# Mutating an antibody Fv against a DUF4326 domain protein

The target is a DUF4326 domain-containing protein from Actinomycetes: MPQRIQRKRTKGWRMPEGAIYVGRPTIFGNPFVIGAIADRRYFGIVQQIEVAGPAHAVELYRDWLTNPHSSFITGFARMHPTLIIDKLRGRDLACWCPLSSPCHADVLLEVANS

The starting antibody Fv: VH: QVQLVQSGAEVKKPGSSVKVSCKASGYTFTDYYMHWVRQAPGQGLEWIGYIDLYDGDTEYNQKFKDKATITADESTNTAYMELSSLRSEDTAVYYCARAFYVLDYWGQGTLVTVSS VL: DIQMTQSPSTLSASVGDRVTITCSASSSVLDLHWYQQKPGKAPKLLIYTDSSLASGVPARFSGSGSGTEFTLTISSLQPDDFATYYCHQGYDEPQTFGQGTKVEVK

The two are predicted to dock like this:
């Protein structure tokens, strides 16, 4: 079963063989940064939404990535689900987030292994 | 319109330093990374490093870790790269380029010439 | 470090020709990007993430490949396409570019 892994800064820590780092600055990074402003186009108006915390950042990522009608403006092309499957299926996914915290890697695991 | 405008050409003596600027406009500066890439005359492209403009975190190609220092000033939407202890082999065009994961917009380049 | 090797290094072609440039990585890369550079100008993004066309790039450009072998194709070369082309991997640090392929007038 593919799992989420916490990447660590401790001396001696190494990425497990076959795992993929999915944080920034990779293509899989979450563009919704905690404490920053997310822009949303709604009926010709740009709304500004503050990213309040880890769960909120993940919720916005899920909408942006999986909703073909998502109105969020990130400046990046949305990844098609087939790209996520092709590159990530069956792979453990690493990010800096503690395993007890919501992480966009959970969304990627769901899409890649669905 | 995304625009990256770099400082002008520099002629320097060996052993000196130079600071190249890259002023960004047309987008939210702190949403992206700023990368620096060099190209020696007649040569290919060589990645120097980046700064995450949100938190100031930097990463360097090990080759340039003691040569280049990348900084930014959010209040002026300007990234900087300082090159120290210049040598003739540091003669190159230096580019800034914006990225989230791919270098989608590039500055016009800054020629740095080091000659004795 | 992942070394990126382009083939050919130089290619002579005529307007209308189909042009194929390859990029080989010394180990598997997750995604690959292509840039065009004209003399005296900055590089310009053509293709990102293996095969996606950047905004404003003509449809005669296409990218394909995965793993260690990637291809940039120009289906019918135009006068504006005489330039040097670079492949780029940005996943593994240090980020690396191919040595370039110069496409010049036959």
């Amino acid at each position: 079963m593919p799992q989420r892994i916490q990447r660590k800064r401790t001396k001696g820590w190494r990425m497990p063989e076959g795992a993929i780092y999915v944080g920034r600055p990779t293509i899989f990074g979450n563009p919704f940064v905690i404490g920053a402003i997310a822009d949303r186009r709604y009926f010709g108006i740009v709304q500004q939404i503050e990213v309040a915390g880890p769960a909120h950042a993940v919720e916005l990522y899920r909408d942006w990535l999986t909703n073909p009608h998502s109105s969020f403006i990130t400046g990046f092309a949305r990844m098609h689900p087939t790209l996520i499957i092709d590159k990530l299926r069956g792979r453990d996914l690493a990010c800096w987030c503690p395993l007890s915290s919501p992480c966009h890697a959970d969304v990627l695991l769901e899409v890649a292994n669905s | 319109q995304v625009q990256l405008v770099q400082s002008g050409a520099e002629v320097k003596k060996p052993g000196s330093s130079v600071k190249v600027s890259c002023k960004a406009s047309g987008y939210t500066f702190t949403d992206y990374y700023m990368h620096w890439v060099r190209q020696a005359p007649g040569q290919g492209l060589e990645w120097i490093g980046y700064i995450d403009l949100y938190d100031g975190d930097t990463e360097y190609n090990q080759k340039f870790k003691d040569k280049a220092t990348i900084t930014a000033d959010e209040s002026t939407n300007t990234a900087y790269m300082e090159l120290s202890s210049l040598r003739s082999e540091d003669t190159a065009v230096y580019y800034c380029a914006r990225a989230f994961y791919v270098l989608d917009y590039w500055g016009q380049g800054t020629l740095v010439t080091v000659s004795s | 470090d992942i070394q990126m090797t382009q083939s050919p290094s130089t290619l002579s072609a005529s307007v209308g020709d189909r042009v194929t440039i390859t990029c080989s990585a010394s180990s598997s890369v997750l995604d690959l990007h292509w840039y065009q550079q004209k003399p005296g100008k900055a590089p310009k993004l053509l293709i990102y993430t293996d095969s996606s066309l950047a905004s404003g790039v003509p449809a005669r450009f296409s990218g394909s490949g995965s793993g260690t072998e990637f291809t940039l194709t120009i289906s019918s070369l135009q006068p504006d396409d005489f330039a040097t082309y670079y492949c780029h991997q940005g996943y593994d640090e240090p980020q690396t570019f191919g040595q370039g392929t110069k496409v010049e007038v036959k």

The site is mostly loop, running from target Ile20 to Ile34, with Phe76, Ala77 and the helical Leu83 and Lys87 alongside. It offers hydrophobic side chains, exposed backbone and positive charges at Arg24 and Lys87.

Antibody residues are marked HC (heavy chain) or LC (light chain), and unmarked residues are the target's. Numbering is sequential along each chain, not Kabat. All structures and binding outcomes here come from a prediction model, with nothing measured in an assay. Each variant is compared with the parent sequence, meaning the best design so far.

## HC Tyr54 to Phe and LC Tyr91 to Asp

Predicted affinity falls sharply, and the model cannot place the antibody reliably. In the parent, HC Tyr54 (CDR-H2) rests on Val33 and hydrogen bonds to the Ile34 backbone. LC Tyr91 (CDR-L3) covers Ile20 and Thr26 and hydrogen bonds to the Tyr21 backbone. Phe lacks the hydroxyl, and Asp swaps a ring for a charge, so either could be responsible.

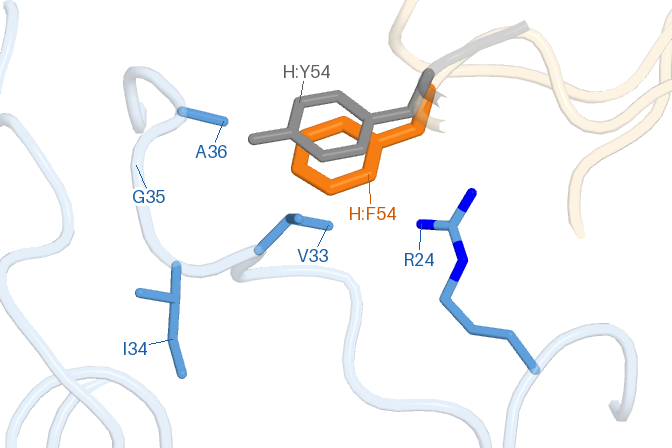
HC Tyr54 to Phe, overlaid on the parent pose near Val33 and Ile34, with the old side chain gray, the new one orange and target residues blue. These views use one predicted model apiece and draw its polar contacts as dashes; the text goes by what most predictions agree on, which may be fewer bonds.

## HC Tyr101 to Ile

This mutation is predicted to weaken binding greatly. HC Tyr101 in CDR-H3 lies against Ile27 and Phe76, whereas the Ile variant has no dependable binding mode. Ile is hydrophobic too, so the inference is that shape matters here as well as greasiness.

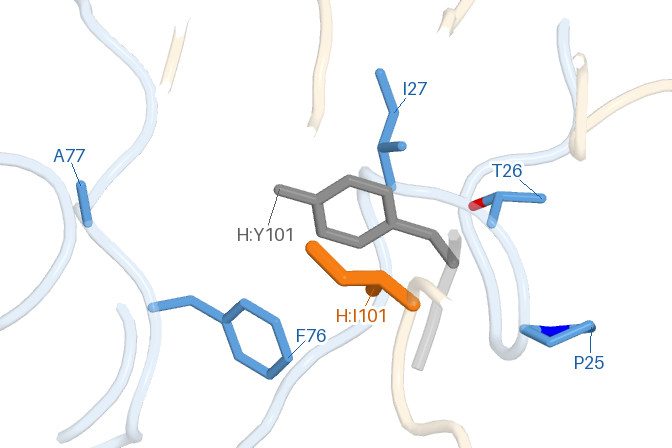
HC Tyr101 to Ile beside Ile27 and Phe76.

## HC Asp31 to Ser and LC Tyr91 to Lys

Predicted affinity decreases steeply, leaving the complex poorly defined. HC Asp31 (CDR-H1) only grazes Arg24 in the parent. Losing the LC Tyr91 ring over Ile20 and Thr26 looks more costly, though the pair cannot be separated.

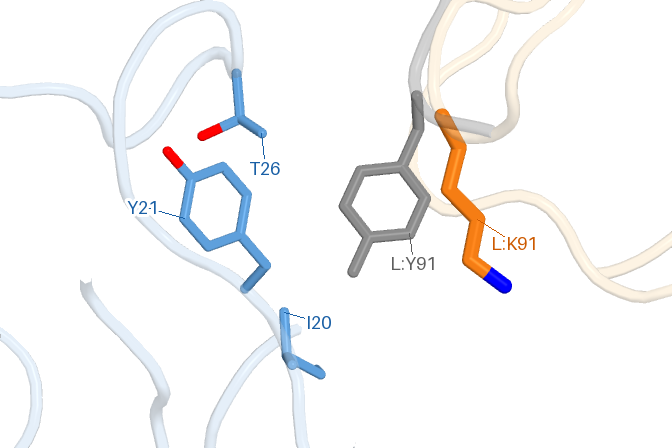
LC Tyr91 to Lys, overlaid on the parent pose near Ile20, Tyr21 and Thr26.

## HC Tyr33 to Trp and LC Asp50 to Gln

Together these are predicted to weaken binding, and no reliable pose emerges. HC Tyr33 (CDR-H1) sits against Arg24 and Pro25, where Trp may be too bulky. LC Asp50 (CDR-L2) forms a salt bridge with Lys87, which neutral Gln cannot do.

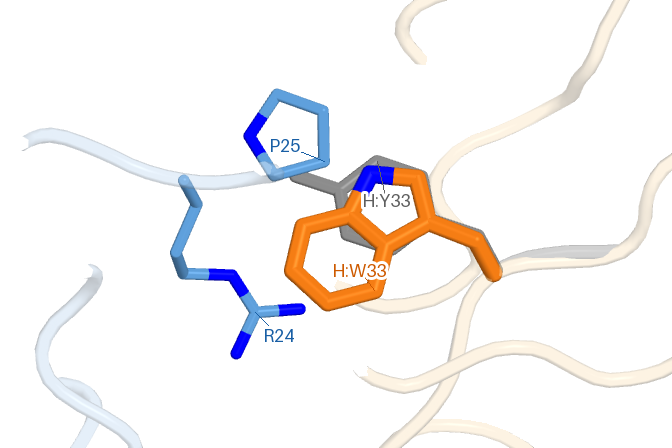
HC Tyr33 to Trp, overlaid on the parent pose near Arg24 and Pro25.

## HC Asp31 to Asn and LC Leu30 to Ser

Predicted affinity falls a long way, with the antibody's placement uncertain. LC Leu30 (CDR-L1) contacts Ile20, Phe28 and Lys87, and its backbone hydrogen bonds to Lys87. Ser could keep that bond but offers little hydrophobic surface. Removing the HC Asp31 charge near Arg24 may also contribute.

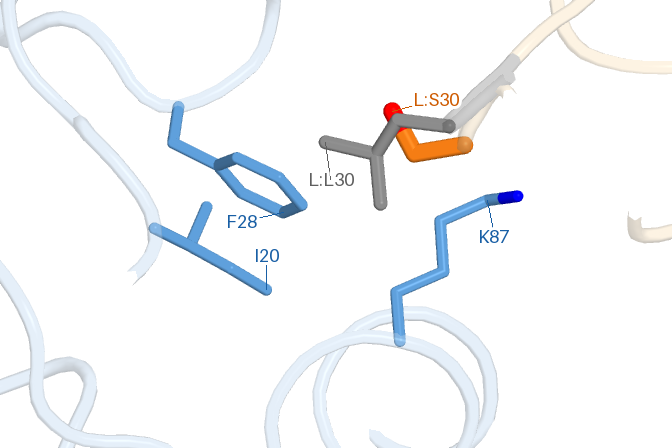
LC Leu30 to Ser, overlaid on the parent pose near Ile20, Phe28 and Lys87.

## HC Ala99 to Asn

Predicted affinity rises sharply, and this variant becomes the parent sequence. HC Ala99 in CDR-H3 has no consistent target contact, and Asn only brushes Pro25. The larger changes are nearby: HC Tyr101 now lies against Gly29 and hydrogen bonds to its backbone, while the HC Asp31 backbone bonds to Arg24.

The gain comes despite losing the HC Asp52 salt bridge to Arg24, plus the packing of HC Tyr32 on Phe76 and HC Tyr50 on Pro25. Asn probably acts indirectly, by changing how CDR-H3 settles.

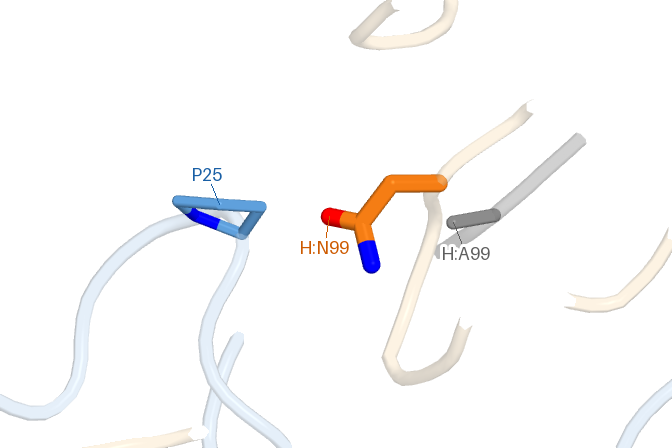
HC Ala99 to Asn beside Pro25.

## HC Asn99 to Leu and LC Asp50 to Asn

A large decrease in predicted affinity follows, with no trustworthy pose. Leu removes the newly added amide near Pro25, while LC Asn50 keeps the shape of Asp but lacks the charge that pairs with Lys87. Either loss could explain it.

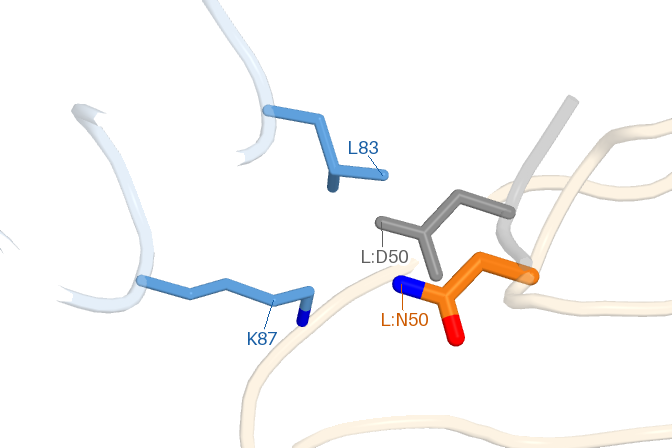
LC Asp50 to Asn near Leu83 and Lys87.

## LC Ser52 to Asn

This is predicted to weaken binding substantially. Both Ser and Asn at this CDR-L2 position make only glancing contact with Ala77, so the contacts do not explain the result.

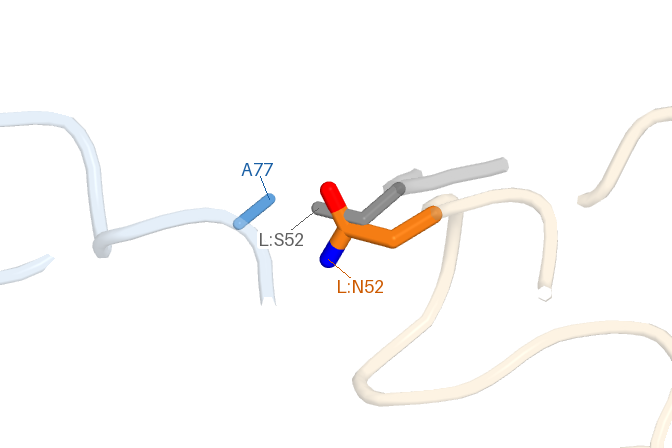
LC Ser52 to Asn beside Ala77.

## LC His33 to Tyr and LC Tyr91 to Lys

Predicted affinity falls steeply, and the binding mode is unresolved. LC His33 (CDR-L1) just reaches Ile27, and a larger ring may crowd it. LC Tyr91 covers Phe28 as well as Ile20 and Thr26 in this parent, a patch that charged Lys seems poorly suited to.

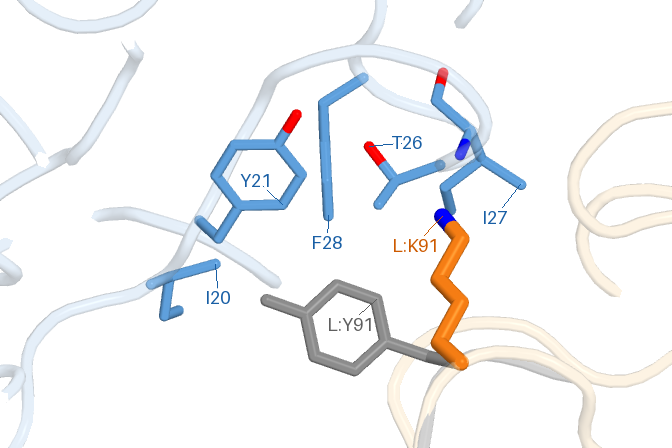
LC Tyr91 to Lys, overlaid on the parent pose near Ile20, Tyr21, Thr26 and Phe28.

## HC Tyr101 to Ile

On the current parent, predicted affinity again decreases greatly, without a credible pose. HC Tyr101 now touches Thr26, Ile27, Gly29 and Phe76 and hydrogen bonds to the Gly29 backbone. Ile has neither the reach nor a polar group to match it.

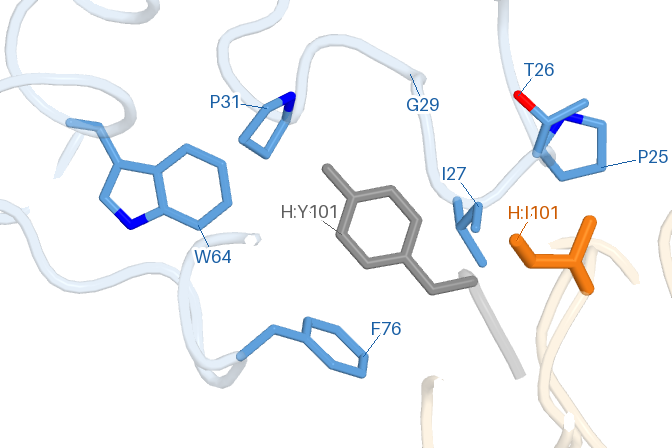
HC Tyr101 to Ile, overlaid on the parent pose near Thr26, Ile27, Gly29 and Phe76.

## HC Asp104 to Asn

The swap is predicted to weaken binding severely, and the model settles on no clear complex. HC Asp104 only skims Phe76, which hardly accounts for this. Its charge may help support the base of CDR-H3.

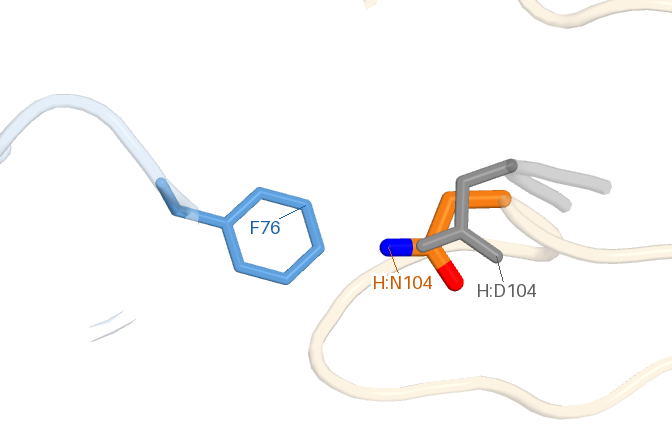
HC Asp104 to Asn near Phe76.

## LC His33 to Ile and LC Tyr48 to Trp

Predicted affinity decreases. LC Tyr48, a framework residue, leans on Phe76 and hydrogen bonds to the Ala77 backbone. Trp packs against Ala77 but loses both of those interactions, and LC Ile33 gives up the light touch on Ile27. The missing hydroxyl is a plausible cause, though it is not tested alone.

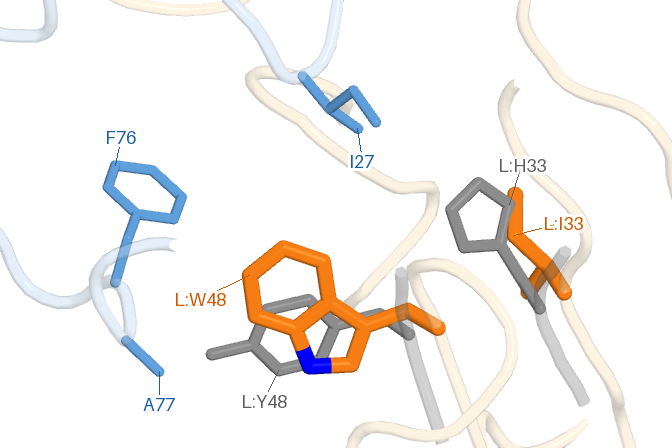
LC Tyr48 to Trp and LC His33 to Ile, with Ile27, Phe76 and Ala77.

## HC Phe100 to Tyr and LC Tyr48 to Met

Here predicted affinity falls markedly, and the antibody shifts on the target. Tyr at HC 100 (CDR-H3) keeps Arg24 and Phe76 but trades Pro31 for Pro25. LC Met48 loses Phe76 and the hydrogen bond, merely grazing Ala77.

The hydrogen bonds from HC Asp31 to Arg24 and HC Tyr101 to Gly29 also disappear. New packing on Gly75, Pro25 and Val33 apparently does not compensate.

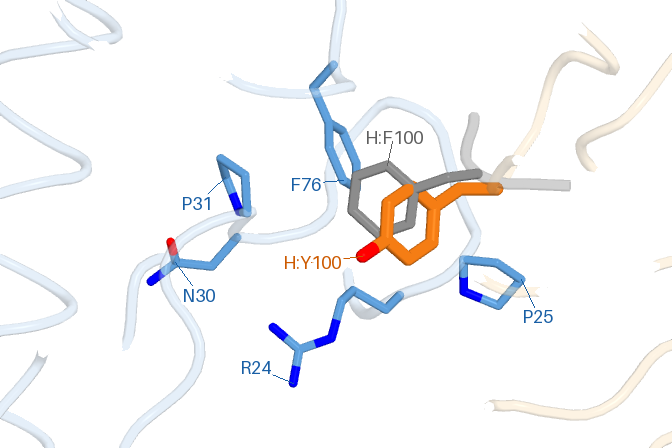
HC Phe100 to Tyr among Arg24, Pro25, Pro31 and Phe76.

## HC Tyr101 to Pro

This substitution is predicted to weaken binding. Pro still contacts Ile27 and Phe76 but loses Thr26 and Gly29, including the hydrogen bond. Meanwhile HC Tyr33 picks up Arg24, and HC Tyr50 regains Pro25. Like Ile, Pro seems unable to replace a long, hydroxyl-tipped ring, though the contacts leave unclear why it costs less.

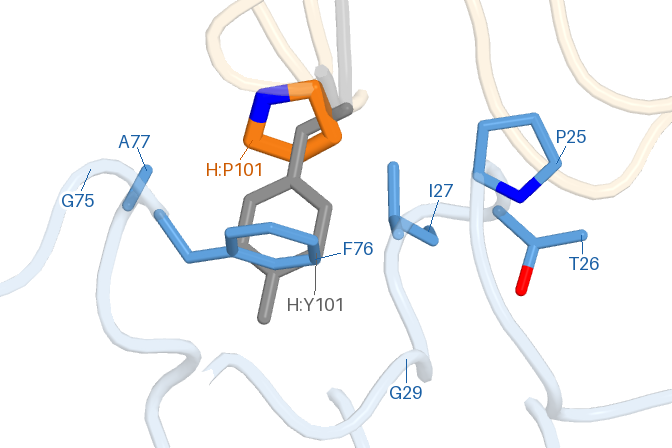
HC Tyr101 to Pro among Thr26, Ile27, Gly29 and Phe76.

## HC Tyr33 to Phe and HC Tyr54 to Lys

Predicted affinity increases, and both mutations enter the parent sequence. HC Phe33 packs against Arg24 and Pro25, where Tyr reached only Pro25, suggesting that the hydroxyl is dispensable. HC Tyr54 has no lasting contact in the outgoing parent, and Lys lightly touches Arg24, Val33 and Ile34.

HC Phe100 also gains Asn30 and Val33, while HC Tyr101 loses Thr26. Neither mutation can take the credit alone.

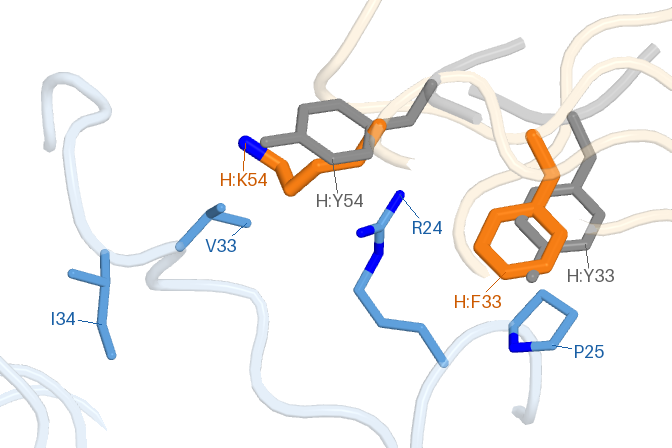
HC Tyr33 to Phe and HC Tyr54 to Lys, with Arg24, Pro25, Val33 and Ile34.

## HC Asp31 to Ala and HC Phe100 to Leu

This pair is predicted to strengthen binding and is carried forward. HC Ala31 keeps the hydrogen bond to Arg24, which uses its backbone, and adds packing against Val33. HC Leu100 holds Pro31 and Phe76 but releases Arg24, Asn30 and Val33.

The HC Asp52 salt bridge to Arg24 returns, and HC Val102 and HC Asp104 close on Phe76. Smaller side chains may let these neighbors fit better, although the two effects cannot be separated.

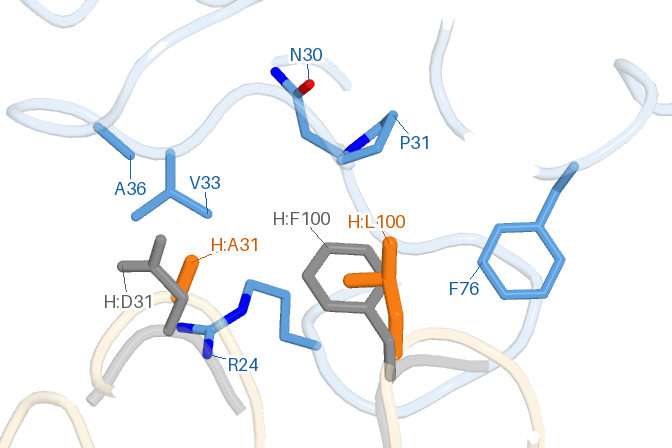
HC Phe100 to Leu and HC Asp31 to Ala, with Arg24, Pro31, Val33 and Phe76.

## The resulting design and what the target wants

The best design overall is: VH: QVQLVQSGAEVKKPGSSVKVSCKASGYTFTAYFMHWVRQAPGQGLEWIGYIDLKDGDTEYNQKFKDKATITADESTNTAYMELSSLRSEDTAVYYCARNLYVLDYWGQGTLVTVSS VL: DIQMTQSPSTLSASVGDRVTITCSASSSVLDLHWYQQKPGKAPKLLIYTDSSLASGVPARFSGSGSGTEFTLTISSLQPDDFATYYCHQGYDEPQTFGQGTKVEVK

It carries HC Ala31, HC Phe33, HC Lys54, HC Asn99 and HC Leu100, with the light chain unchanged. Its modelled interface is confident, and its predicted affinity is far above the start's.

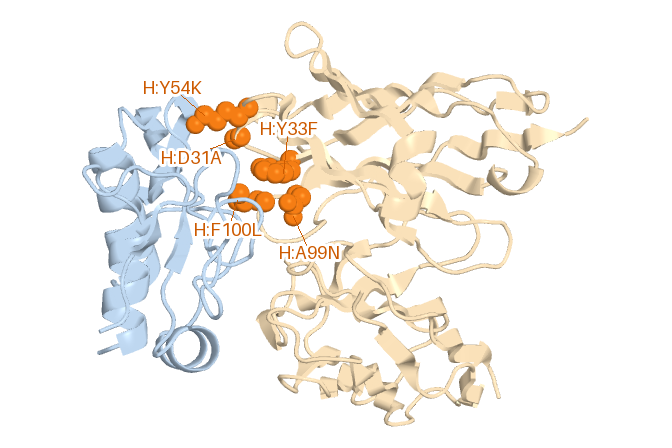
The final complex, with the target pale blue, the antibody pale orange and mutated side chains as orange spheres.

The predictions favor a hydrophobic center, with tyrosines that both pack and hydrogen bond to the target backbone. HC Tyr101 bonds to Gly29 amid Ile27, Pro31, Trp64 and Phe76. LC Tyr91 bonds to Tyr21 and LC Tyr48 to Ala77, though these two are only mutated in pairs. HC Leu100, HC Phe33 and LC Leu30 supply nonpolar surface for Phe76, Pro25 and Ile20, respectively.

Acidic side chains meet the target's positive charges: LC Asp50 with Lys87, HC Asp52 with Arg24 and HC Asp57 with Arg9. The predictions also favor Asn at HC 99, the only mutation shown to help by itself.

They argue against Ile or Pro at HC 101 and, less directly, against a charge at LC 91 or a neutral residue at LC 50. Light contact is no guarantee of tolerance either, since Asn at LC 52 or HC 104 sharply lowers predicted affinity.